# Antibody variants against the TrkA RCK C-terminal domain

The target is the RCK C-terminal domain of the Trk system potassium uptake protein TrkA from Haemophilus influenzae.

Target sequence: KNVATLRHGIAEAIEIVAHGNVNTSNIVGRKIGELRLPMGIIIGALLRGNDVIIARRQVIIEEGDHIVIYLSDKKNVPEIEKLFQP

Starting antibody Fv, numbered sequentially along each chain: VH: EVQLVESGGGLVKPGGSLRLSCAASGFTFSSHFMHWVRQTPEKRLEWVATINSAGNRTYFPDSVKGRFTISRDNAKNSLYLQMNSLRAEDTAVYYCARYGEIDKKKGYYVMDVWGQGTTVTVSS VL: DIVMTQTPLSLSVTPGQPASISCKSSQRLLSYVYDNDPNWYLQKPGQSPQLLIYYASNRFSGVPDRFSGSGSGTDFTLKISRVEAEDVGVYYCMQDLGDTVTFGGGTKVEIK

Here is the predicted structure of the unmutated complex.
Amino acid sequence: KNVATLRHGIAEAIEIVAHGNVNTSNIVGRKIGELRLPMGIIIGALLRGNDVIIARRQVIIEEGDHIVIYLSDKKNVPEIEKLFQP
Amino acid sequence: EVQLVESGGGLVKPGGSLRLSCAASGFTFSSHFMHWVRQTPEKRLEWVATINSAGNRTYFPDSVKGRFTISRDNAKNSLYLQMNSLRAEDTAVYYCARYGEIDKKKGYYVMDVWGQGTTVTVSS
Amino acid sequence: DIVMTQTPLSLSVTPGQPASISCKSSQRLLSYVYDNDPNWYLQKPGQSPQLLIYYASNRFSGVPDRFSGSGSGTDFTLKISRVEAEDVGVYYCMQDLGDTVTFGGGTKVEIK
């Protein structure tokens, strides 16, 4: 994962890769809007190949997508990483 | 040519059950979310069900939740709507619709292809 | 639930004249932080609905340029610059935020 620190360490953006498929992944094949995310989390974009995709609630996550996530609280990173594990 | 063809409509008494089918052709059925949308005699359009591409996640409005089930058989390119405990207000023309990715970068999805509909009448 | 209110309920239009249809949502249509503006469908007599405009202002492939959409916030408009006989039918706006889908009540357009 890639981590960027914003506002002098107050907020962060992380990038997590969606591994697996519709049968093995907690997130692949799901709409972004149905993910149960901790408070203070915003999914900003999906990177799919060379495309940057605006992360609307109806967008369907595909294997290999890089999910760009904004965090207001760094302590939520482990919980988010657990959701994205195959 | 992309086509969706509904079938299985008919007359049924309140409290009864009916199963609708939608045959898909001309596209990769297994890679699309699918919807059922109904049109009442007053010409109102109402969404009634959605199913993901794999068939393992389903979505319903409160008005039909618990009474309707949506399923699919990707090997047969077929979509189904099982309707139980039917009520007079379920009387409608039922359409299946494909959820198309119309602008990948902007994250736009729309019901881009609709079938011709099948009529369900719930009457004593 | 998000309510989509269309006005007018019907229009009777002289051929070649413009038509305008309003759609108002009961709340701003936000998909997280992005506006998720409504789509427009036309149902011609005896046919199923067909997509005209997606996300407020984008014409679907094959839709004539006499159709245009606009609006923001909660107020959206579909315009037909010159109504033709083939444009008769019922027009619906529709919102889809991914949770629920709701349609406007429809606007019937006729030629007088």

All structures and outcomes here are computed predictions rather than measurements, so real binding may differ.

## The heavy-chain loops and light CDR-L2

Step 1 evaluates heavy G107L with heavy Y109R, and the result is a looser predicted binder than the starting design, which is our baseline. In CDR-H3, a flexible glycine gains bulk and an aromatic ring gives way to a positive charge. Neither antibody is placed reliably on the target, so contacts cannot explain the drop.

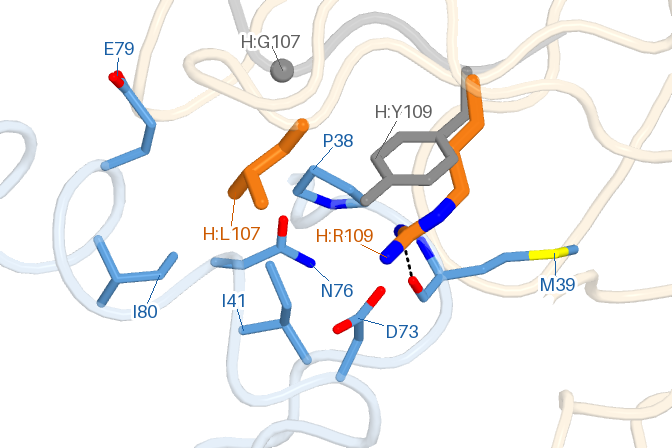
Heavy G107L and Y109R near target Pro38, Ile41 and Glu79, with the old binder laid onto the new pose (old side chains gray, new ones orange, target residues blue). Each close-up shows one of several predicted models, with close polar atoms joined by dashes; the text goes by what most predictions agree on, which may be fewer bonds.

Introduced in step 2, light Y55S has little effect on predicted binding, and the baseline stays. The binding position remains uncertain, but this background appears to tolerate losing the CDR-L2 ring.

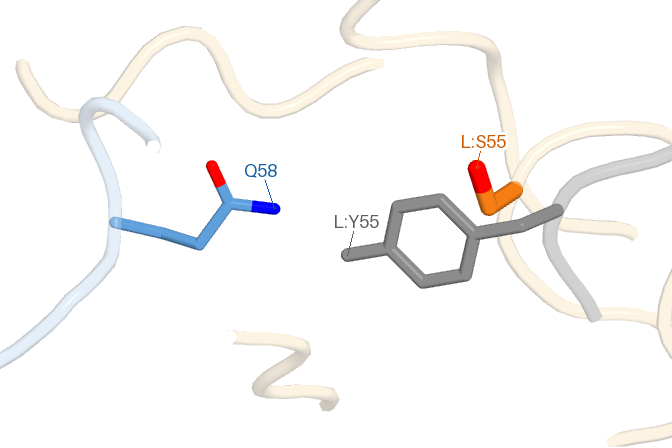
Light Y55S, shown with target Gln58.

The heavy F33V form in step 3 is expected to grip the target less tightly than the baseline. Valine has less reach than phenylalanine, so this CDR-H1 position may prefer a large side chain, though there is no dependable pose to confirm it.

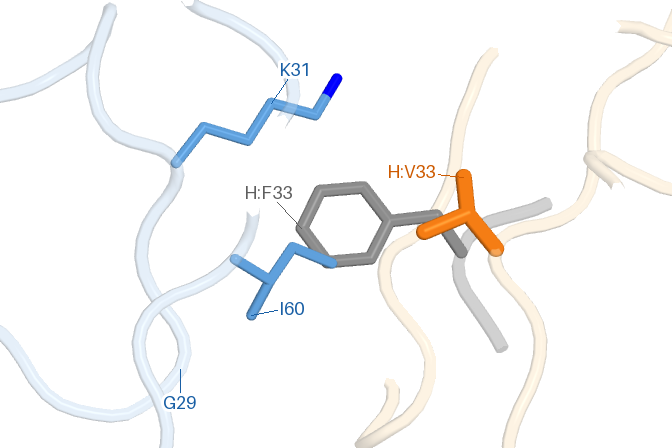
Heavy F33V, with target Gly29, Lys31 and Ile60.

Step 4 tests heavy K105Y with heavy Y109I, giving a looser modelled binder than the baseline. CDR-H3 loses a charge and gains a ring at one position while giving up a ring at the other. With the docking unresolved, neither substitution can be singled out.

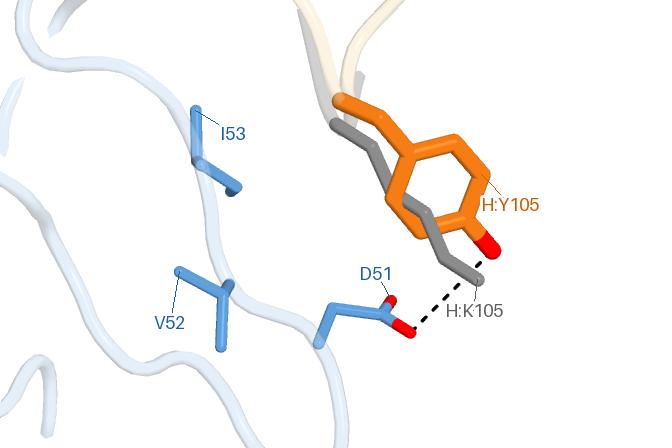
Heavy K105Y, with target Asp51, Val52 and Ile53.

Added together in step 5, heavy K106I and G107V impair predicted binding. There are again no trustworthy contacts. Two adjacent beta-branched residues could restrict the loop, and a need for flexibility at heavy Gly107 would also fit step 1.

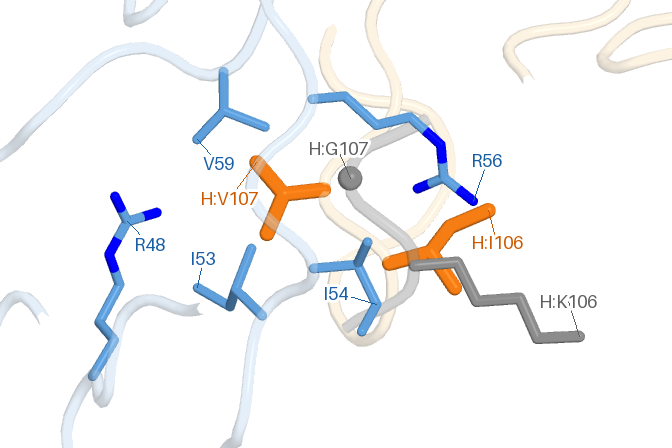
Heavy K106I and G107V, with target Ile53, Ile54 and Arg56.

In step 6, the form carrying heavy F33Y and K106E is predicted to grip about as tightly as the baseline. Unlike the baseline, it has a defined pose. Heavy Tyr33 hydrogen-bonds to target Glu34 and the backbone of target Gly29 and Lys31, while resting against Lys31, Glu34 and Ile60. Heavy Glu106 forms a salt bridge and a backbone hydrogen bond with target Arg56. These plausible contacts bring no net gain, and the pair is not kept.

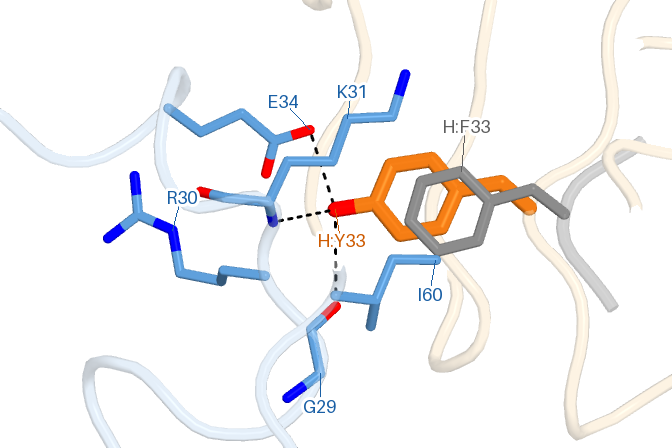
Heavy F33Y, with target Gly29, Lys31, Glu34 and Ile60.

## The light-chain loops and the middle of CDR-H3

Step 7 examines light N36Q with light D99Y, and the computed binding is about as tight as the baseline's. One substitution lengthens an amide in CDR-L1, and the other swaps an acid for a ring in CDR-L3. No reliable placement emerges, and neither is carried forward.

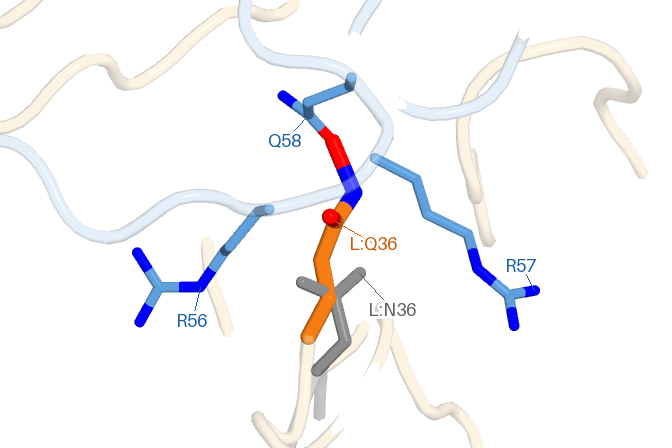
Light N36Q, with target Arg56, Arg57 and Gln58.

When introduced in step 8, heavy D103I and K106E weaken predicted binding. The glutamate is the one seen in step 6, but here the complex is too uncertain to assign it a salt bridge. The difference could reflect losing heavy Asp103, lacking heavy Tyr33, or both.

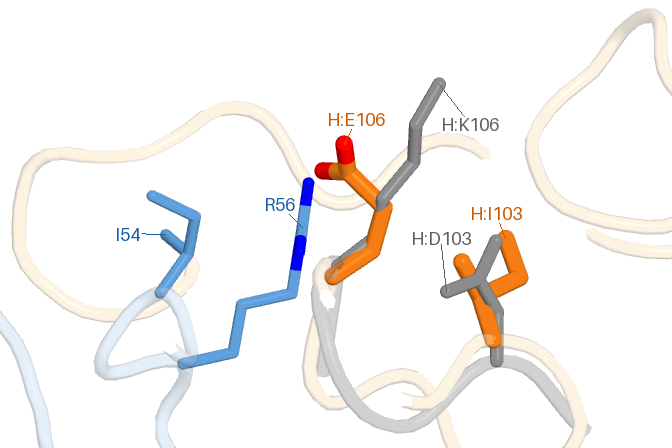
Heavy D103I and K106E, with target Ile54 and Arg56.

The light S31D and N36T form in step 9 is modelled as gripping less tightly than the baseline. CDR-L1 gains a negative charge and a branched side chain. Without a settled pose on either side of the comparison, the cause stays open.

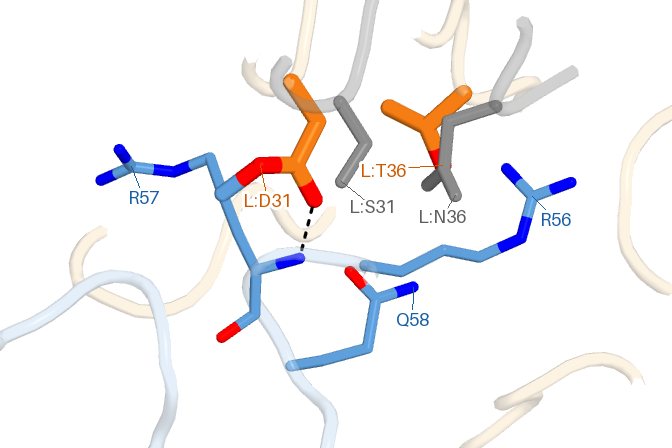
Light S31D and N36T, with target Arg56, Arg57 and Gln58.

Step 10 pairs heavy K104Q with light Y32W, producing a binder predicted to be about as tight as the baseline. This variant does dock in a defined way. Heavy Gln104 hydrogen-bonds to target Arg48 and Asp51 and lies against Ile53. Light Trp32 meets target Ile32 and Arg57 and hydrogen-bonds to the backbone of target Ala55. As in step 6, a clearer pose does not mean better predicted binding, and the starting design remains the baseline.

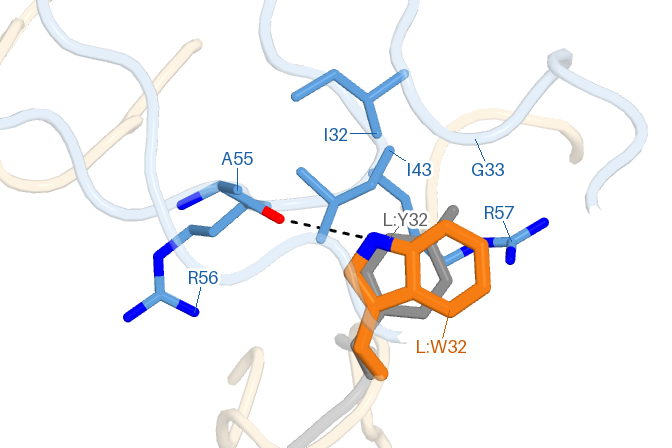
Light Y32W, with target Ile32, Ala55 and Arg57.

## Around target Arg56 to Ile60

Introduced together in step 11, heavy Y59N and light L97Q greatly improve predicted binding, and this variant becomes the baseline. The previously uncertain complex takes on a defined pose, in which light Gln97 in CDR-L3 hydrogen-bonds to target Arg57 through both its backbone and its side chain. A glutamine amide offers polar bonding that a leucine side chain cannot.

Heavy Asn59 in CDR-H2 has no consistent contact with the target. Removing the tyrosine might still relieve crowding, so the gain belongs to the pair.

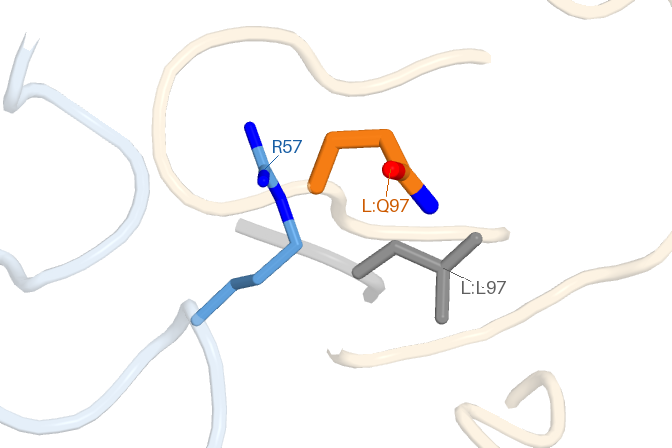
Light L97Q, shown with target Arg57.

The heavy Y109L and light Y32V form in step 12 is expected to grip far less tightly than the new baseline. Before the substitutions, heavy Tyr109 lies across target Gln58, Val59 and Ile60, while light Tyr32 covers target Ile32, Ile42 and Ile43. Afterwards the antibody has no reliable placement. Both replacements are hydrophobic, which suggests that at least one of these patches also needs the size, shape or hydroxyl of tyrosine.

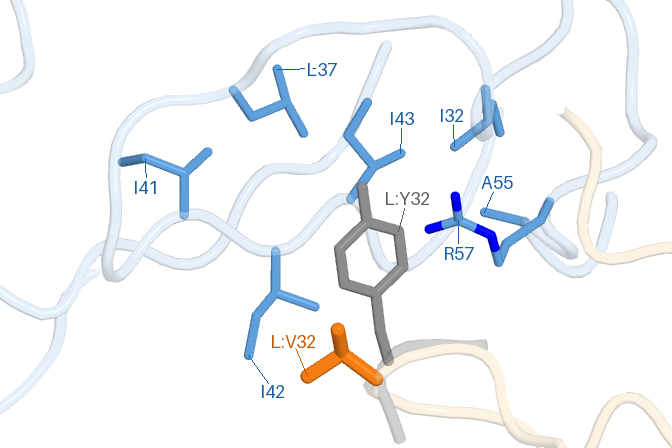
Light Y32V, with target Ile32, Leu37, Ile42 and Ile43.

Step 13 evaluates heavy Y109F with light D96S, and the result is a far looser predicted binder than the baseline. Light Asp96 originally sits against target Gln58 and makes a backbone hydrogen bond to it, and heavy Tyr109 touches that same residue. The variant loses the defined pose even though phenylalanine preserves the ring. The missing hydroxyl, the missing aspartate or both may matter for organizing the loops around target Gln58.

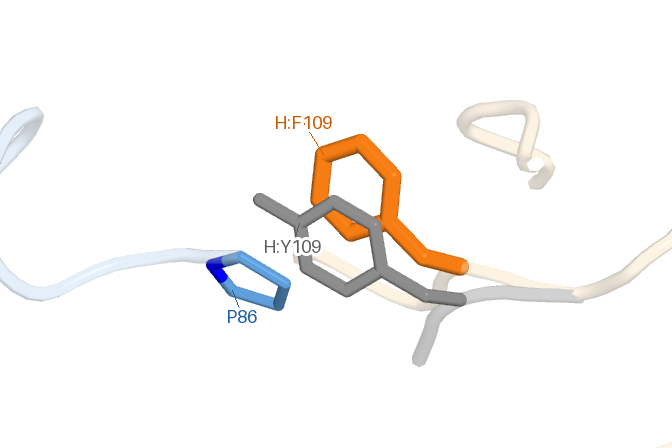
Heavy Y109F with target Pro86, the old binder laid onto the new pose.

When added in step 14, heavy N52A and light Y55N impair modelled binding. Heavy position 52 only grazes target Gly29 with either side chain. Light Tyr55 rests on target Gln58, whereas its replacement merely brushes target Arg56.

Elsewhere, heavy Tyr108 gains a hydrogen bond to target Arg56, but heavy Asn56 loses one to target Asn23, and packing contacts with target Ile32 and Ile53 go too. The light Tyr55 ring may be useful in this pose, although its loss is tolerated in step 2 and is not isolated here.

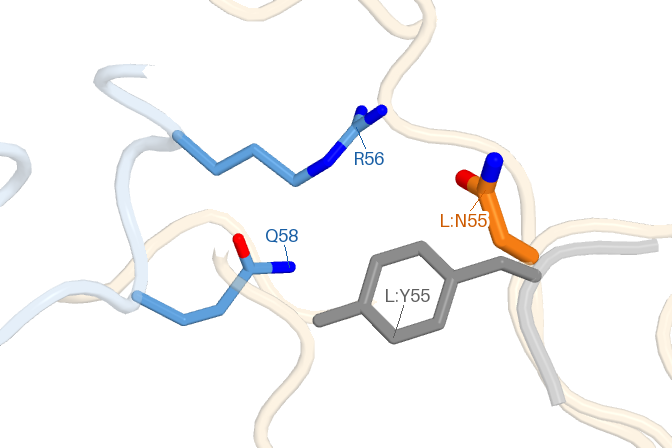
Light Y55N, with target Arg56 and Gln58.

In step 15, the light Y32N and Q97L form is predicted to grip less tightly than the baseline. Light Asn32 hydrogen-bonds to the backbone of target Ile43 and Ala55 and touches both, but gives up the ring's contacts with target Ile32 and Ile42. Light Leu97 leans on target Arg57 without the hydrogen bonds of glutamine.

Reduced hydrophobic coverage and lost bonding to the arginine are both plausible costs. A defined pose survives with leucine restored, so light Gln97 is apparently not essential for docking in this background.

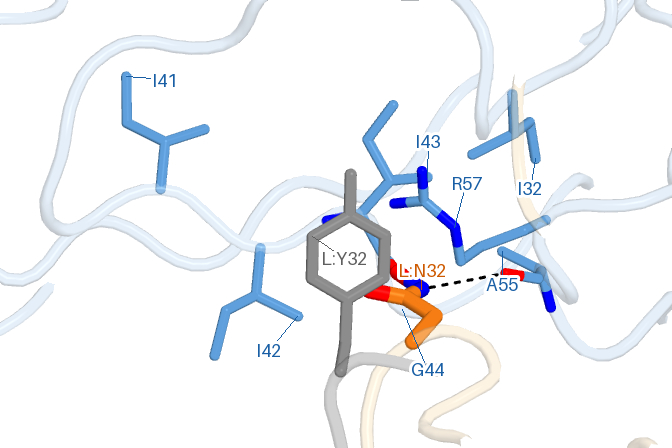
Light Y32N, with target Ile32, Ile42, Ile43 and Ala55.

## Heavy CDR-H1 and target Gly29 to Glu34

Step 16 tests heavy F33Y alone, giving a tighter predicted binder that becomes the baseline. Heavy Phe33 already lies against target Lys31 and Ile60. Tyrosine keeps those contacts, adds packing and a hydrogen bond with target Glu34, and hydrogen-bonds to the backbone of target Gly29 and Lys31.

Here the credit goes to a single substitution. The likely reason is that the ring still covers nonpolar surface while the new hydroxyl reaches polar groups beside it. The same substitution brings no net gain in step 6, where it comes with heavy K106E and without the step 11 pair, so its benefit seems to depend on context.

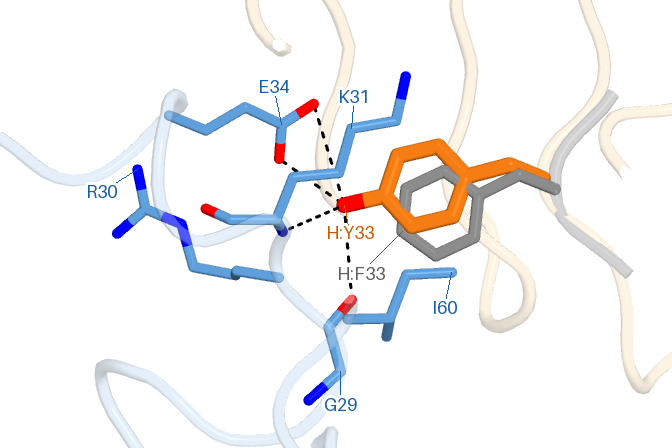
Heavy F33Y, with target Gly29, Arg30, Lys31, Glu34 and Ile60.

## Heavy CDR-H3 and target Asp51 to Arg56

Introduced in step 17, heavy K104S and K105Y weaken predicted binding and are not kept. Heavy Lys104 forms a salt bridge with target Asp51 and lies along Ile53, whereas the short serine loses the bridge and hardly reaches the isoleucine. Heavy Tyr105 keeps the lysine's contact with target Asp51 and its backbone pairing with target Ile54, and adds a hydrogen bond to Asp51.

Neither position now offers that aspartate a positive charge, which may explain the drop. Light Tyr32 and Tyr55 also lose their contacts with target Ile43 and Gln58, respectively.

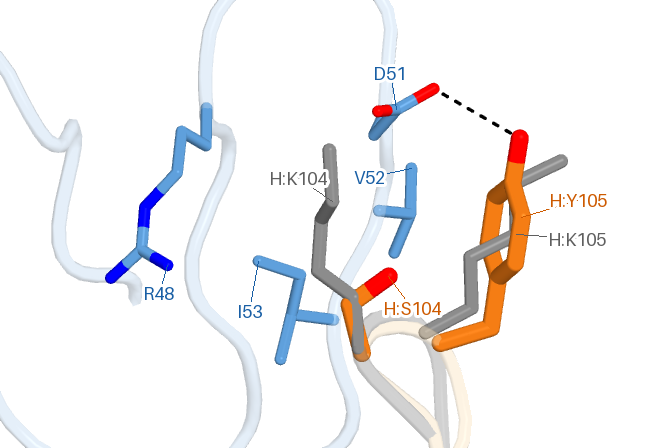
Heavy K104S and K105Y, with target Arg48, Asp51 and Ile53.

The heavy K104P and K106T form in step 18 is expected to grip slightly more tightly than the baseline, and both substitutions are kept. Heavy Pro104 gives up the salt bridge to target Asp51 and only skims Ile53. Heavy Thr106 loses the backbone hydrogen bond to target Arg56 and makes only glancing contact with target Ile53, Arg56 and Val59.

Nearby, heavy Tyr108 picks up target Gln58, and light Leu30 gains a backbone hydrogen bond to target Arg57. Against that, heavy Tyr109 leaves target Gln58 and Val59, and heavy Lys105 loses its backbone pairing with target Ile54. These exchanges do not clearly explain the small gain. Proline may stiffen the loop, or shedding two lysines may ease repulsion from the target's arginines while heavy Lys105 remains to pair with Asp51.

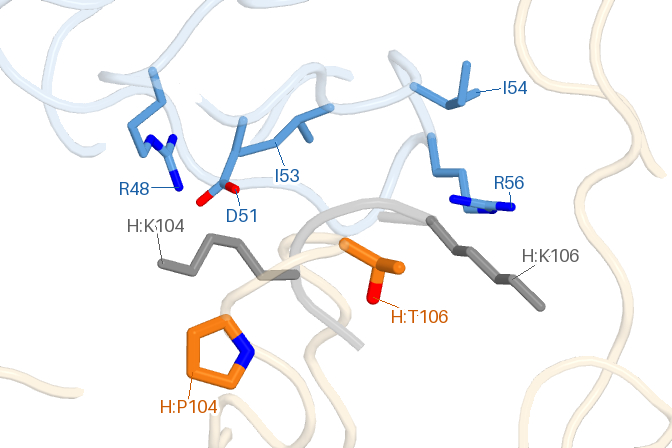
Heavy K104P and K106T, with target Asp51, Ile53 and Arg56.

## The interface as a whole

The step 18 variant is the best of the series, carrying heavy F33Y, Y59N, K104P and K106T together with light L97Q. Its predicted binding is far better than that of the start, and its modelled interface is moderately confident.

Final sequence: VH: EVQLVESGGGLVKPGGSLRLSCAASGFTFSSHYMHWVRQTPEKRLEWVATINSAGNRTNFPDSVKGRFTISRDNAKNSLYLQMNSLRAEDTAVYYCARYGEIDPKTGYYVMDVWGQGTTVTVSS VL: DIVMTQTPLSLSVTPGQPASISCKSSQRLLSYVYDNDPNWYLQKPGQSPQLLIYYASNRFSGVPDRFSGSGSGTDFTLKISRVEAEDVGVYYCMQDQGDTVTFGGGTKVEIK

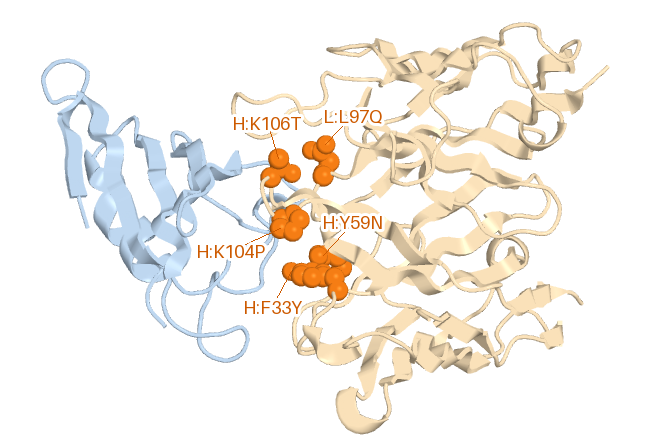
The whole final complex, with the target pale blue, the binder pale orange and the side chains that differ from the start as orange spheres.

The predictions favor tyrosines over this target's mixed hydrophobic and polar surface. The best-supported case is heavy Tyr33, which combines packing against target Lys31 and Ile60 with hydrogen bonds to Glu34 and the nearby backbone. Heavy Tyr99 and Tyr109 also meet target Ile60. Light Tyr32 covers target Leu37, Ile42 and Ile43, and light Tyr34 covers target Gly44 and Ile54.

Around target Arg56, Arg57 and Gln58, the predictions favor hydrogen-bonding partners, supplied by light Ser31, Asn36, Tyr55 and Gln97 and the backbone of light Leu30 and Asp96. Light Gln97 is best kept together with heavy Asn59, since their large gain comes as a pair. Charges appear most useful where they have a partner, as with heavy Lys105 at target Asp51 and light Asp99 at target Arg36. Heavy positions 104 and 106 can be neutral.

The predictions argue against shrinking heavy position 33 or light position 32, replacing heavy Tyr109 or light Asp96, adding bulk at heavy Gly107, and removing both heavy Lys104 and Lys105. Only the warning about heavy position 33 rests on a single substitution, so the others are cautions drawn from paired changes.